# Edits to a helical minibinder against a cupin barrel protein

The starting design was a 79-residue minibinder that laid two helices against its target, a Cupin 2 conserved barrel domain-containing protein from Alicyclobacillaceae. All structures and binding effects described here were predicted by computation, and none was measured.

Target sequence: MDLYSLQFRDKKIERVCQRGKSKFMQLSLQAGEGIEEHLAPLLLAVVILKGRIAFSTGNQKKEIGELEMLTLDANTLHAVEALEQSIVLLVLTPDDEEKREGIAQ

Starting binder sequence: MSEFERKAEKLKRLVKAMQRQARAKARQLRELERAAEEARRAGDPRGRALRRLVRKLLRVVAGTSHELVFVKHEVEDLL

Computed backbone of the complex, before any changes:
């Protein structure tokens, strides 16, 4: 059993831990800071612990505030911009594309 | 600026160029994925195979894009 503190840090992006194939990352962003558009081969959960961010994917943009969460399928371009000082938890887990092919639509 | 810092700035520029390339290829592969799915729905038996190949390449590009975010941050920490 391991306990982690998710306080605001000087480093913009840090790994909190990795458990098996799941990665837990933290963003510590000042207003106006962000992560430029990119993608990952993992399912993403974005959890706002403090603050507010703009989250962009394709032609969509959503503002996400404290205690809100969104998820994003693997291999999807996205970007993040903090609208105020923010602490963001990122959880990246395997995305089973083969099983998704068996699910309608 | 030291020689070390000049090398690190060059590496940062290279990482940014690789990030732009990865984004462009991901967009192209997503377009091909949509086309492959349209072909599959239209009954072309090759659509499923094309979709699988495109998805394989997309995973490679996505893995690269993911790592480049960390590499860029690490280079910035050196400066």
């Amino acid at each position: 059993m391991d306990l982690y503190s998710l306080q605001f840090r000087d480093k913009k992006i840090e790994r909190v831990c990795q458990r098996g194939k799941s990665k837990f990352m933290q963003l510590s962003l000042q207003a106006g800071e962000g992560i430029e558009e990119h993608l990952a081969p993992l399912l993403l959960a974005v959890v706002i612990l403090k603050g507010r961010i703009a989250f962009s994917t394709g032609n969509q943009k959503k503002e996400i505030g404290e205690l809100e969460m969104l998820t994003l399928d693997a291999n999807t371009l996205h970007a993040v911009e903090a609208l105020e000082q923010s602490i963001v938890l990122l959880v990246l887990t395997p995305d089973d594309e083969e099983k998704r092919e068996g699910i309608a639509q | 600026m030291s020689e070390f810092e000049r090398k690190a700035e060059k590496l940062k520029r290279l990482v940014k160029a690789m990030q732009r390339q990865a984004r462009a290829k991901a967009r192209q592969l997503r377009e091909l994925e949509r086309a492959a799915e349209e072909a599959r729905r239209a009954g072309d038996p090759r659509g499923r195979a094309l979709r699988r190949l495109v998805r394989k390449l997309l995973r490679v590009v996505a893995g690269t894009s993911h790592e480049l975010v960390f590499v860029k941050h690490e280079v910035e920490d050196l400066l």

In the binder's first helix, Arg23, Ala26 and Arg27 covered target Glu37, Leu39 and Leu77. In the second, Ala62, Ser65 and His66 followed the target loop around Leu39, while Val69, Phe70 and His73 reached target Ile13, Met25 and Ile35 on the strands.

Each mutant was compared with the baseline, the best design up to that point. Residues below are the binder's unless assigned to the target.

## Glu30 and Glu51

Glutamate in place of both Arg30 and Arg51 left predicted binding about the same. A hydrogen bond to the target's Asn75 backbone and Arg55's salt bridge to target Glu101 disappeared, perhaps offset by a new bridge from Asp77 to target Lys11.

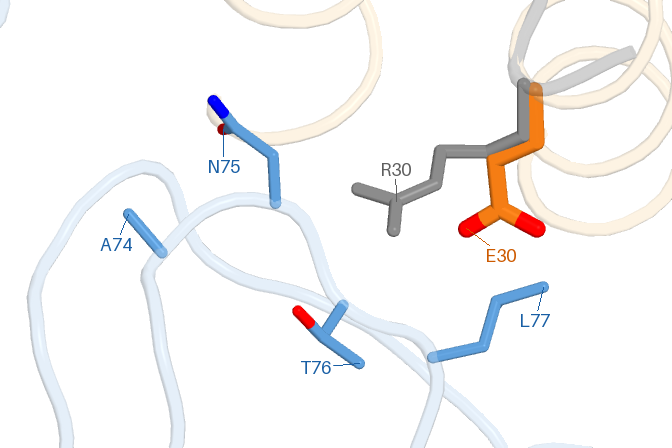
Glutamate (orange) in place of Arg30 (gray), with target Ala74 to Leu77 (blue). In every panel, a dashed line is a polar contact in that particular model; some don't hold up in repeat predictions, and the text doesn't count them.

## Tyr27 and Lys65

With tyrosine in place of Arg27 and lysine in place of Ser65, the modelled interaction became far weaker. No reliable pose emerged. Tyrosine could not reproduce arginine's salt bridge to target Glu37, and lysine may have been too long where serine had hydrogen-bonded to the target's Leu39 backbone.

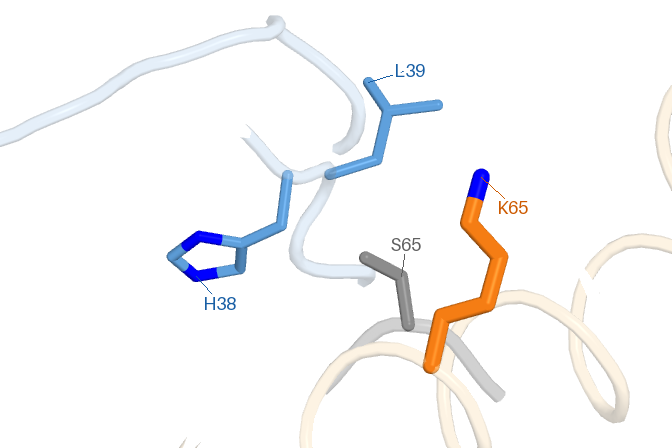
Lysine in place of Ser65, beside target His38 and Leu39.

## Ala65 and Lys76

Alanine in place of Ser65, with lysine in place of Glu76, was far inferior by the score. Alanine still touched target Leu39 but lacked the hydroxyl to bond with its backbone, and Val69 left target Ile35. Position 76 had no lasting contact either way, making the missing hydroxyl the likelier cause.

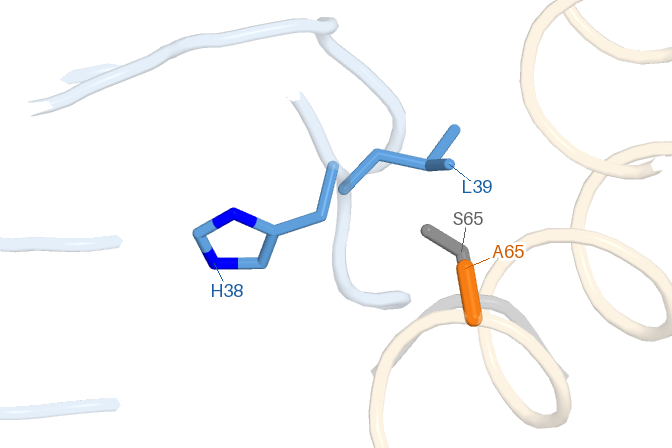
Alanine in place of Ser65, beside target His38 and Leu39.

## Thr62 and Leu67

A mutant with threonine in place of Ala62 and leucine in place of Glu67 was expected to be a much weaker binder. Its placement was uncertain. Ala62 had nestled against target Leu39, Ala40 and Pro41, where a branched side chain may not fit; Glu67 had only grazed target Lys23.

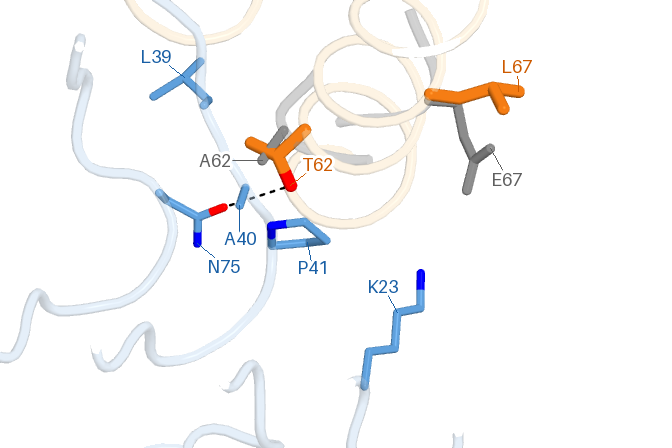
Threonine in place of Ala62 and leucine in place of Glu67, with target Lys23 and Leu39 to Pro41.

## Asn19 and Ile65

Asparagine in place of Gln19 and isoleucine in place of Ser65 greatly weakened the modelled interaction. The original residues had hydrogen-bonded to target Glu36 and Leu39, respectively. Both bonds were plausibly at risk, but no dependable pose was available to show this.

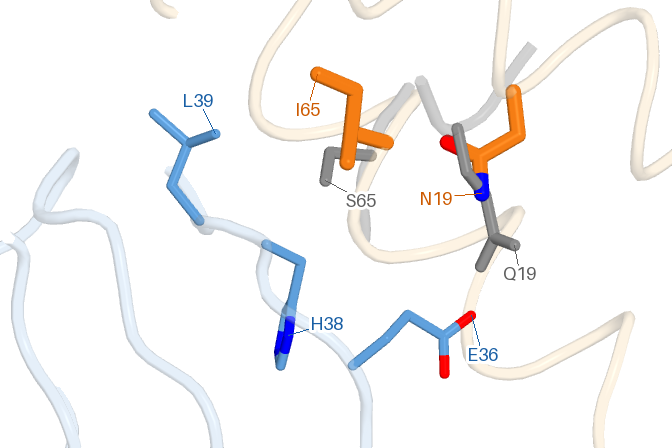
Asparagine in place of Gln19 and isoleucine in place of Ser65, with target Glu36, His38 and Leu39.

## Val64, Leu70 and Asp74

Valine in place of Thr64, leucine in place of Phe70 and aspartate in place of Glu74 were together superior by the score, and all entered the baseline. Asp74 gained a salt bridge to target Lys11, which may have outweighed Leu70's looser contact with target Ile13 and Met25. Position 64 stayed off the interface. No edit was tested alone.

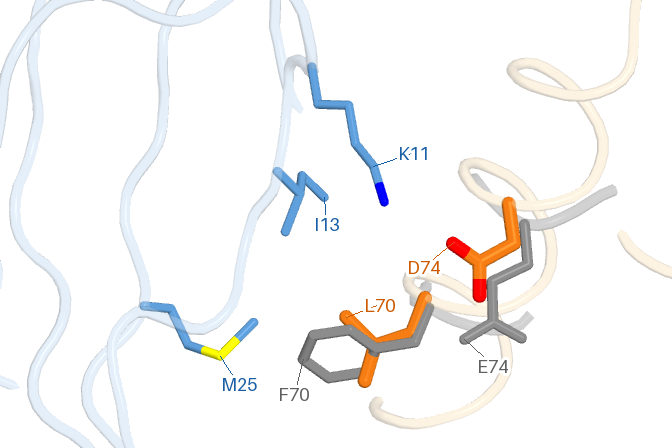
Leucine in place of Phe70 and aspartate in place of Glu74, with target Lys11, Ile13 and Met25.

## Ile15 and Ser77

Isoleucine in place of Val15 and serine in place of Asp77 made little predicted difference. Position 15 remained free of steady contacts. Packing by residue 77 against target Lys11 and by Lys72 against target Glu36 was lost, apparently at little cost.

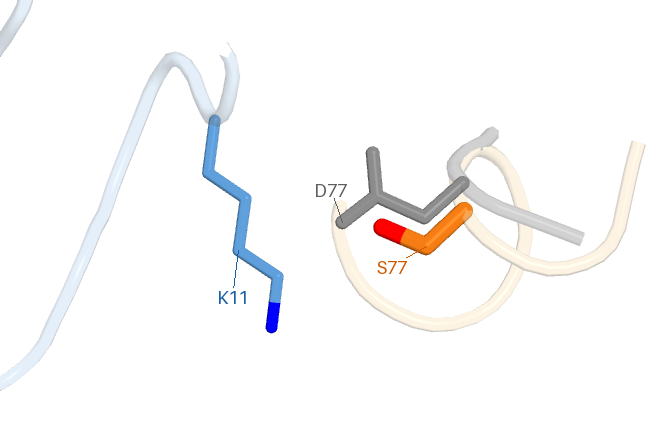
Serine in place of Asp77, near target Lys11.

## Ile15, Glu30 and Ser77

Combining isoleucine in place of Val15, glutamate in place of Arg30 and serine in place of Asp77 left the score level. Only Glu30 distinguished this mutant from the previous one, so Arg30's lost hydrogen bonds to the target backbone at Ala74 and Asn75 seemed dispensable.

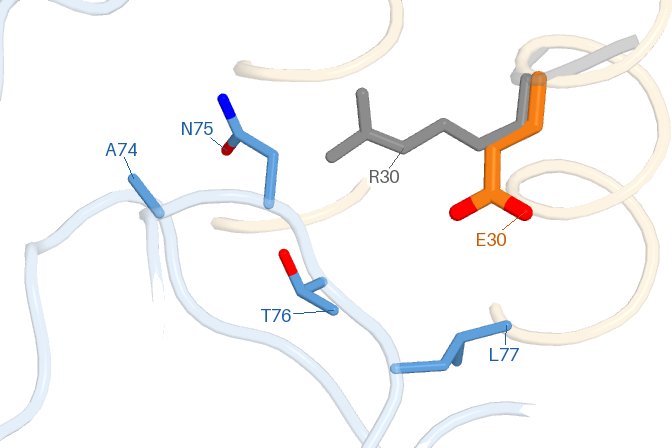
Glutamate in place of Arg30, alongside target Ala74 to Leu77.

## Ile26, Tyr27 and Met48

Isoleucine in place of Ala26, tyrosine in place of Arg27 and methionine in place of Arg48 gave a far weaker modelled interaction. Ile26 kept alanine's partners, and Met48 merely brushed target Gln105. Tyr27 retained target Leu77 but lost the salt bridge to target Glu37. Arg23 took up that bridge while losing its backbone hydrogen bond, suggesting a disturbed fit along the first helix.

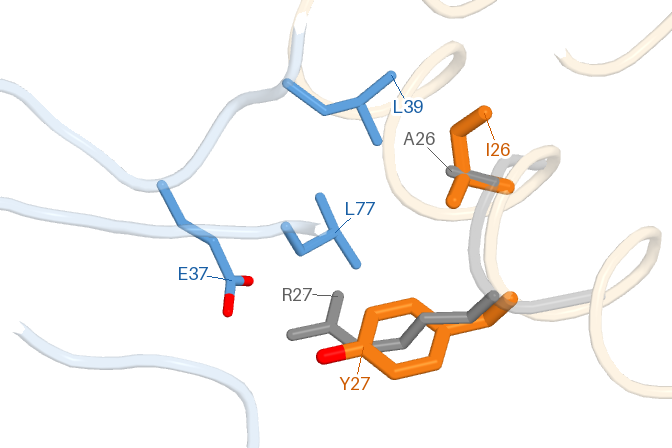
Isoleucine in place of Ala26 and tyrosine in place of Arg27, with target Glu37, Leu39 and Leu77.

## Tyr58, Lys59 and Asn74

The mutant with tyrosine in place of Leu58, lysine in place of Arg59 and asparagine in place of Asp74 was inferior by the score. Tyr58 added contact with target Leu39 and a hydrogen bond to target Asn75, and position 59 stayed peripheral. Neutral Asn74 lost the bridge to target Lys11, possibly the deciding change.

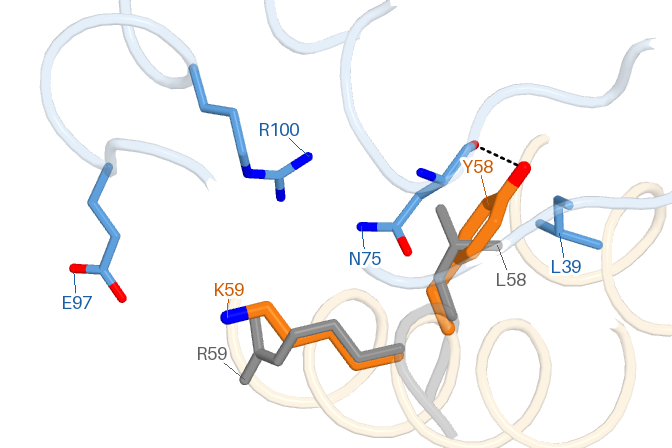
Tyrosine in place of Leu58 and lysine in place of Arg59, with target Leu39, Asn75, Glu97 and Arg100.

## Arg19, Leu66 and Ser73

With arginine in place of Gln19, leucine in place of His66 and serine in place of His73, predicted binding held steady. Arg19 replaced Lys72 as the salt-bridge partner of target Glu36. Leu66 lost the hydrogen bond to target Lys23 but kept the main-chain bond to target Leu39, while Ser73 shed most of histidine's packing. Gains and losses may have cancelled.

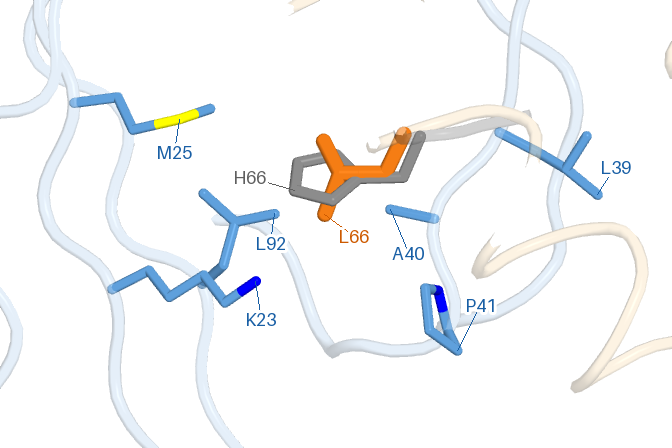
Leucine in place of His66, with target Lys23, Met25, Leu39 and Ala40.

## Pro26, Leu55 and Ala72

Proline in place of Ala26, leucine in place of Arg55 and alanine in place of Lys72 were expected to make a much weaker binder. Salt bridges to target Glu101 and Glu36 vanished, and residues 26 and 27 lost target Leu77. Proline, lacking a backbone amide hydrogen, may also have distorted the first helix.

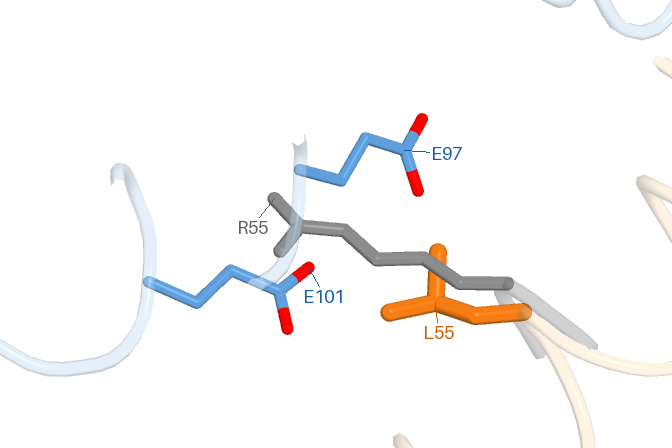
Leucine in place of Arg55, near target Glu97 and Glu101.

## Tyr72 and Ser77

Tyrosine in place of Lys72 and serine in place of Asp77 strengthened the modelled interaction, and both were carried forward. Tyr72 made no stable contact, while Ser77 stayed against target Lys11. The benefit may have been indirect: Lys16 took over the bridge to target Glu36, Arg23 gained one to target Glu37, and Val69 regained target Ile35.

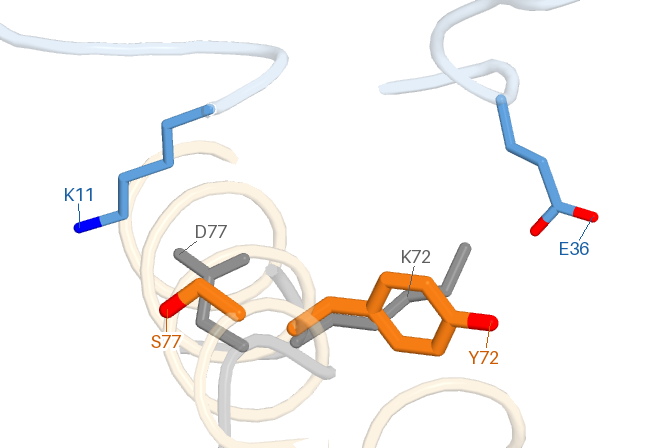
Tyrosine in place of Lys72 and serine in place of Asp77, with target Lys11 and Glu36.

## Glu51, Leu62 and Tyr76

Glutamate in place of Arg51, leucine in place of Ala62 and tyrosine in place of Glu76 proved far inferior by the score. The binder could not be placed with confidence. The edits removed residues that by then formed salt bridges to target Glu101 and Lys12, and leucine probably crowded the target's Leu39 loop.

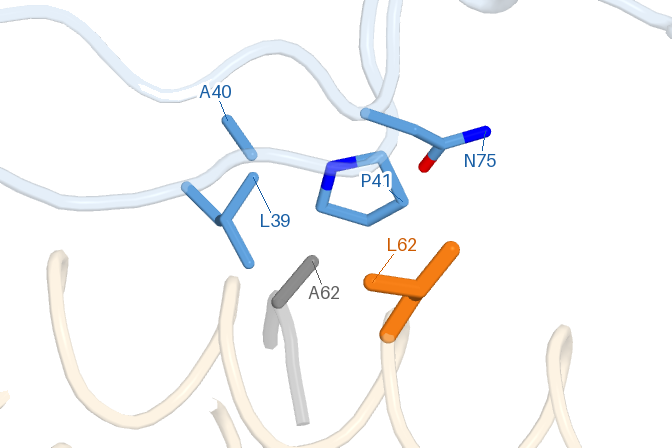
Leucine in place of Ala62, with target Leu39 to Pro41 and Asn75.

## Ala30 and Glu74

Alanine in place of Arg30 and glutamate in place of Asp74 produced a design expected to bind about as well as the baseline. Arg30's backbone bonds to the target again appeared expendable, and glutamate preserved the bridge to target Lys11.

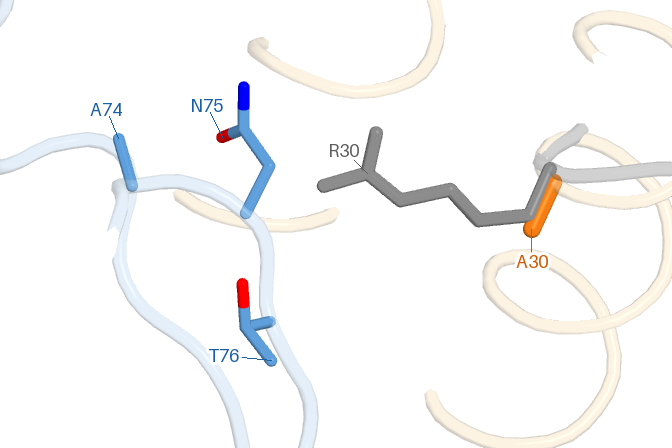
Alanine in place of Arg30, near target Ala74 to Thr76.

## Pro65, Trp73 and Asn77

With proline in place of Ser65, tryptophan in place of His73 and asparagine in place of Ser77, the modelled interaction weakened sharply. No trustworthy pose remained. Proline removed the hydroxyl and could have kinked the second helix, although tryptophan's bulk near target Ile13 and Ile35 may also have contributed.

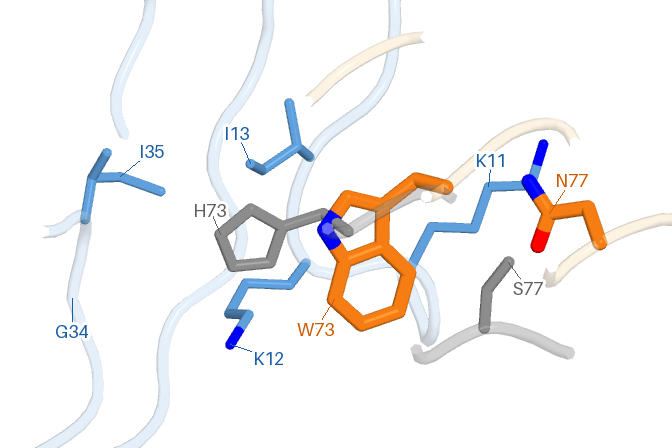
Tryptophan in place of His73 and asparagine in place of Ser77, with target Lys11 to Ile13 and Ile35.

## Leu19 and Ile70

Leucine in place of Gln19 and isoleucine in place of Leu70 were expected to give a weaker binder. Position 19 stayed marginal, Ile70 settled against target Met25, and Glu67 paired with target Lys23, while Val69 lost target Ile35. These mixed changes did not clearly explain the decline.

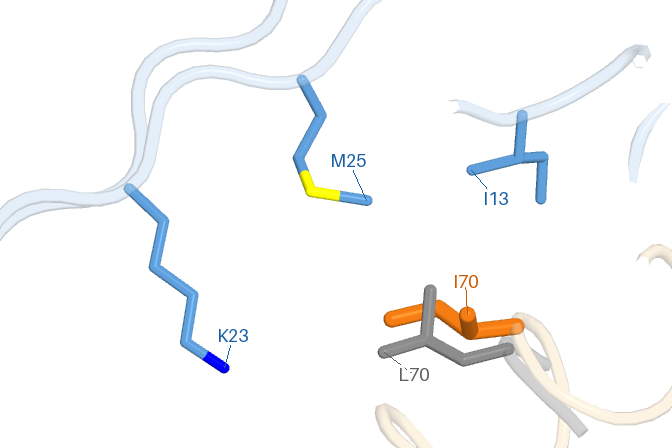
Isoleucine in place of Leu70, with target Ile13, Lys23 and Met25.

## Tyr69 and Ser76

Tyrosine in place of Val69, with serine in place of Glu76, was far inferior by the score. The ring added contacts with target Ile13 and Met25, but Ser76 lost the bridge to target Lys12, and those from Asp74 to target Lys11 and Arg23 to target Glu37 also broke. The extra packing apparently could not compensate.

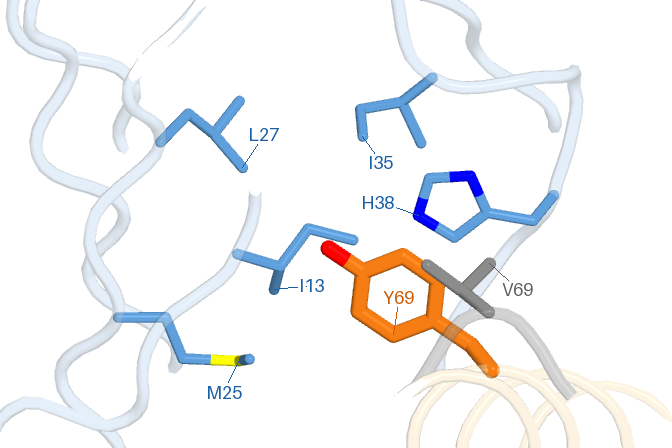
Tyrosine in place of Val69, among target Ile13, Met25, Ile35 and His38.

## The resulting design and the target's preferences

The best design carried Val64, Leu70, Tyr72, Asp74 and Ser77. It had a confidently modelled interface and was expected to be a much stronger binder than the starting design.

Final binder sequence: MSEFERKAEKLKRLVKAMQRQARAKARQLRELERAAEEARRAGDPRGRALRRLVRKLLRVVAGVSHELVLVYHDVESLL

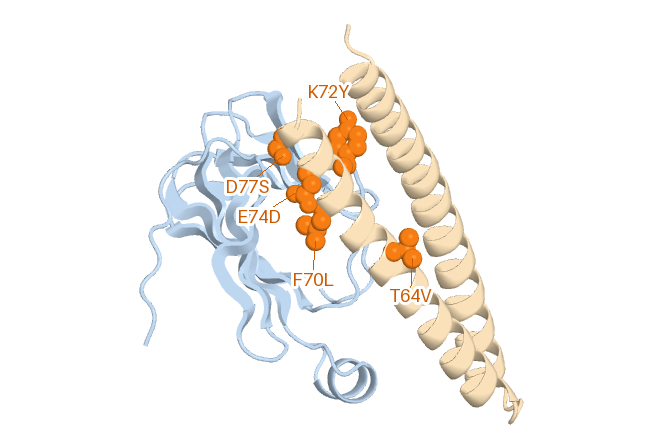
The final complex, with the target pale blue, the binder pale orange and the changed side chains as orange spheres.

The predictions favored a close fit along the target's Leu39 loop: a small alanine at 62, a serine hydroxyl at 65 and a main-chain hydrogen bond from 66. Compact Ala26 and Val69 supplied the neighboring nonpolar packing. Around this center they favored complementary charges, with Lys16, Arg23 and Arg27 facing target Glu36 and Glu37, Arg51 and Arg55 facing target Glu101, and acidic residues at 74 and 76 facing target Lys11 and Lys12. Position 30 tolerated varied side chains.

Although the evidence came from combined edits, the predictions argued against enlarging Ala62, replacing Ser65 or Arg27, putting proline in either helix, or trading the outer salt bridges for bulkier packing.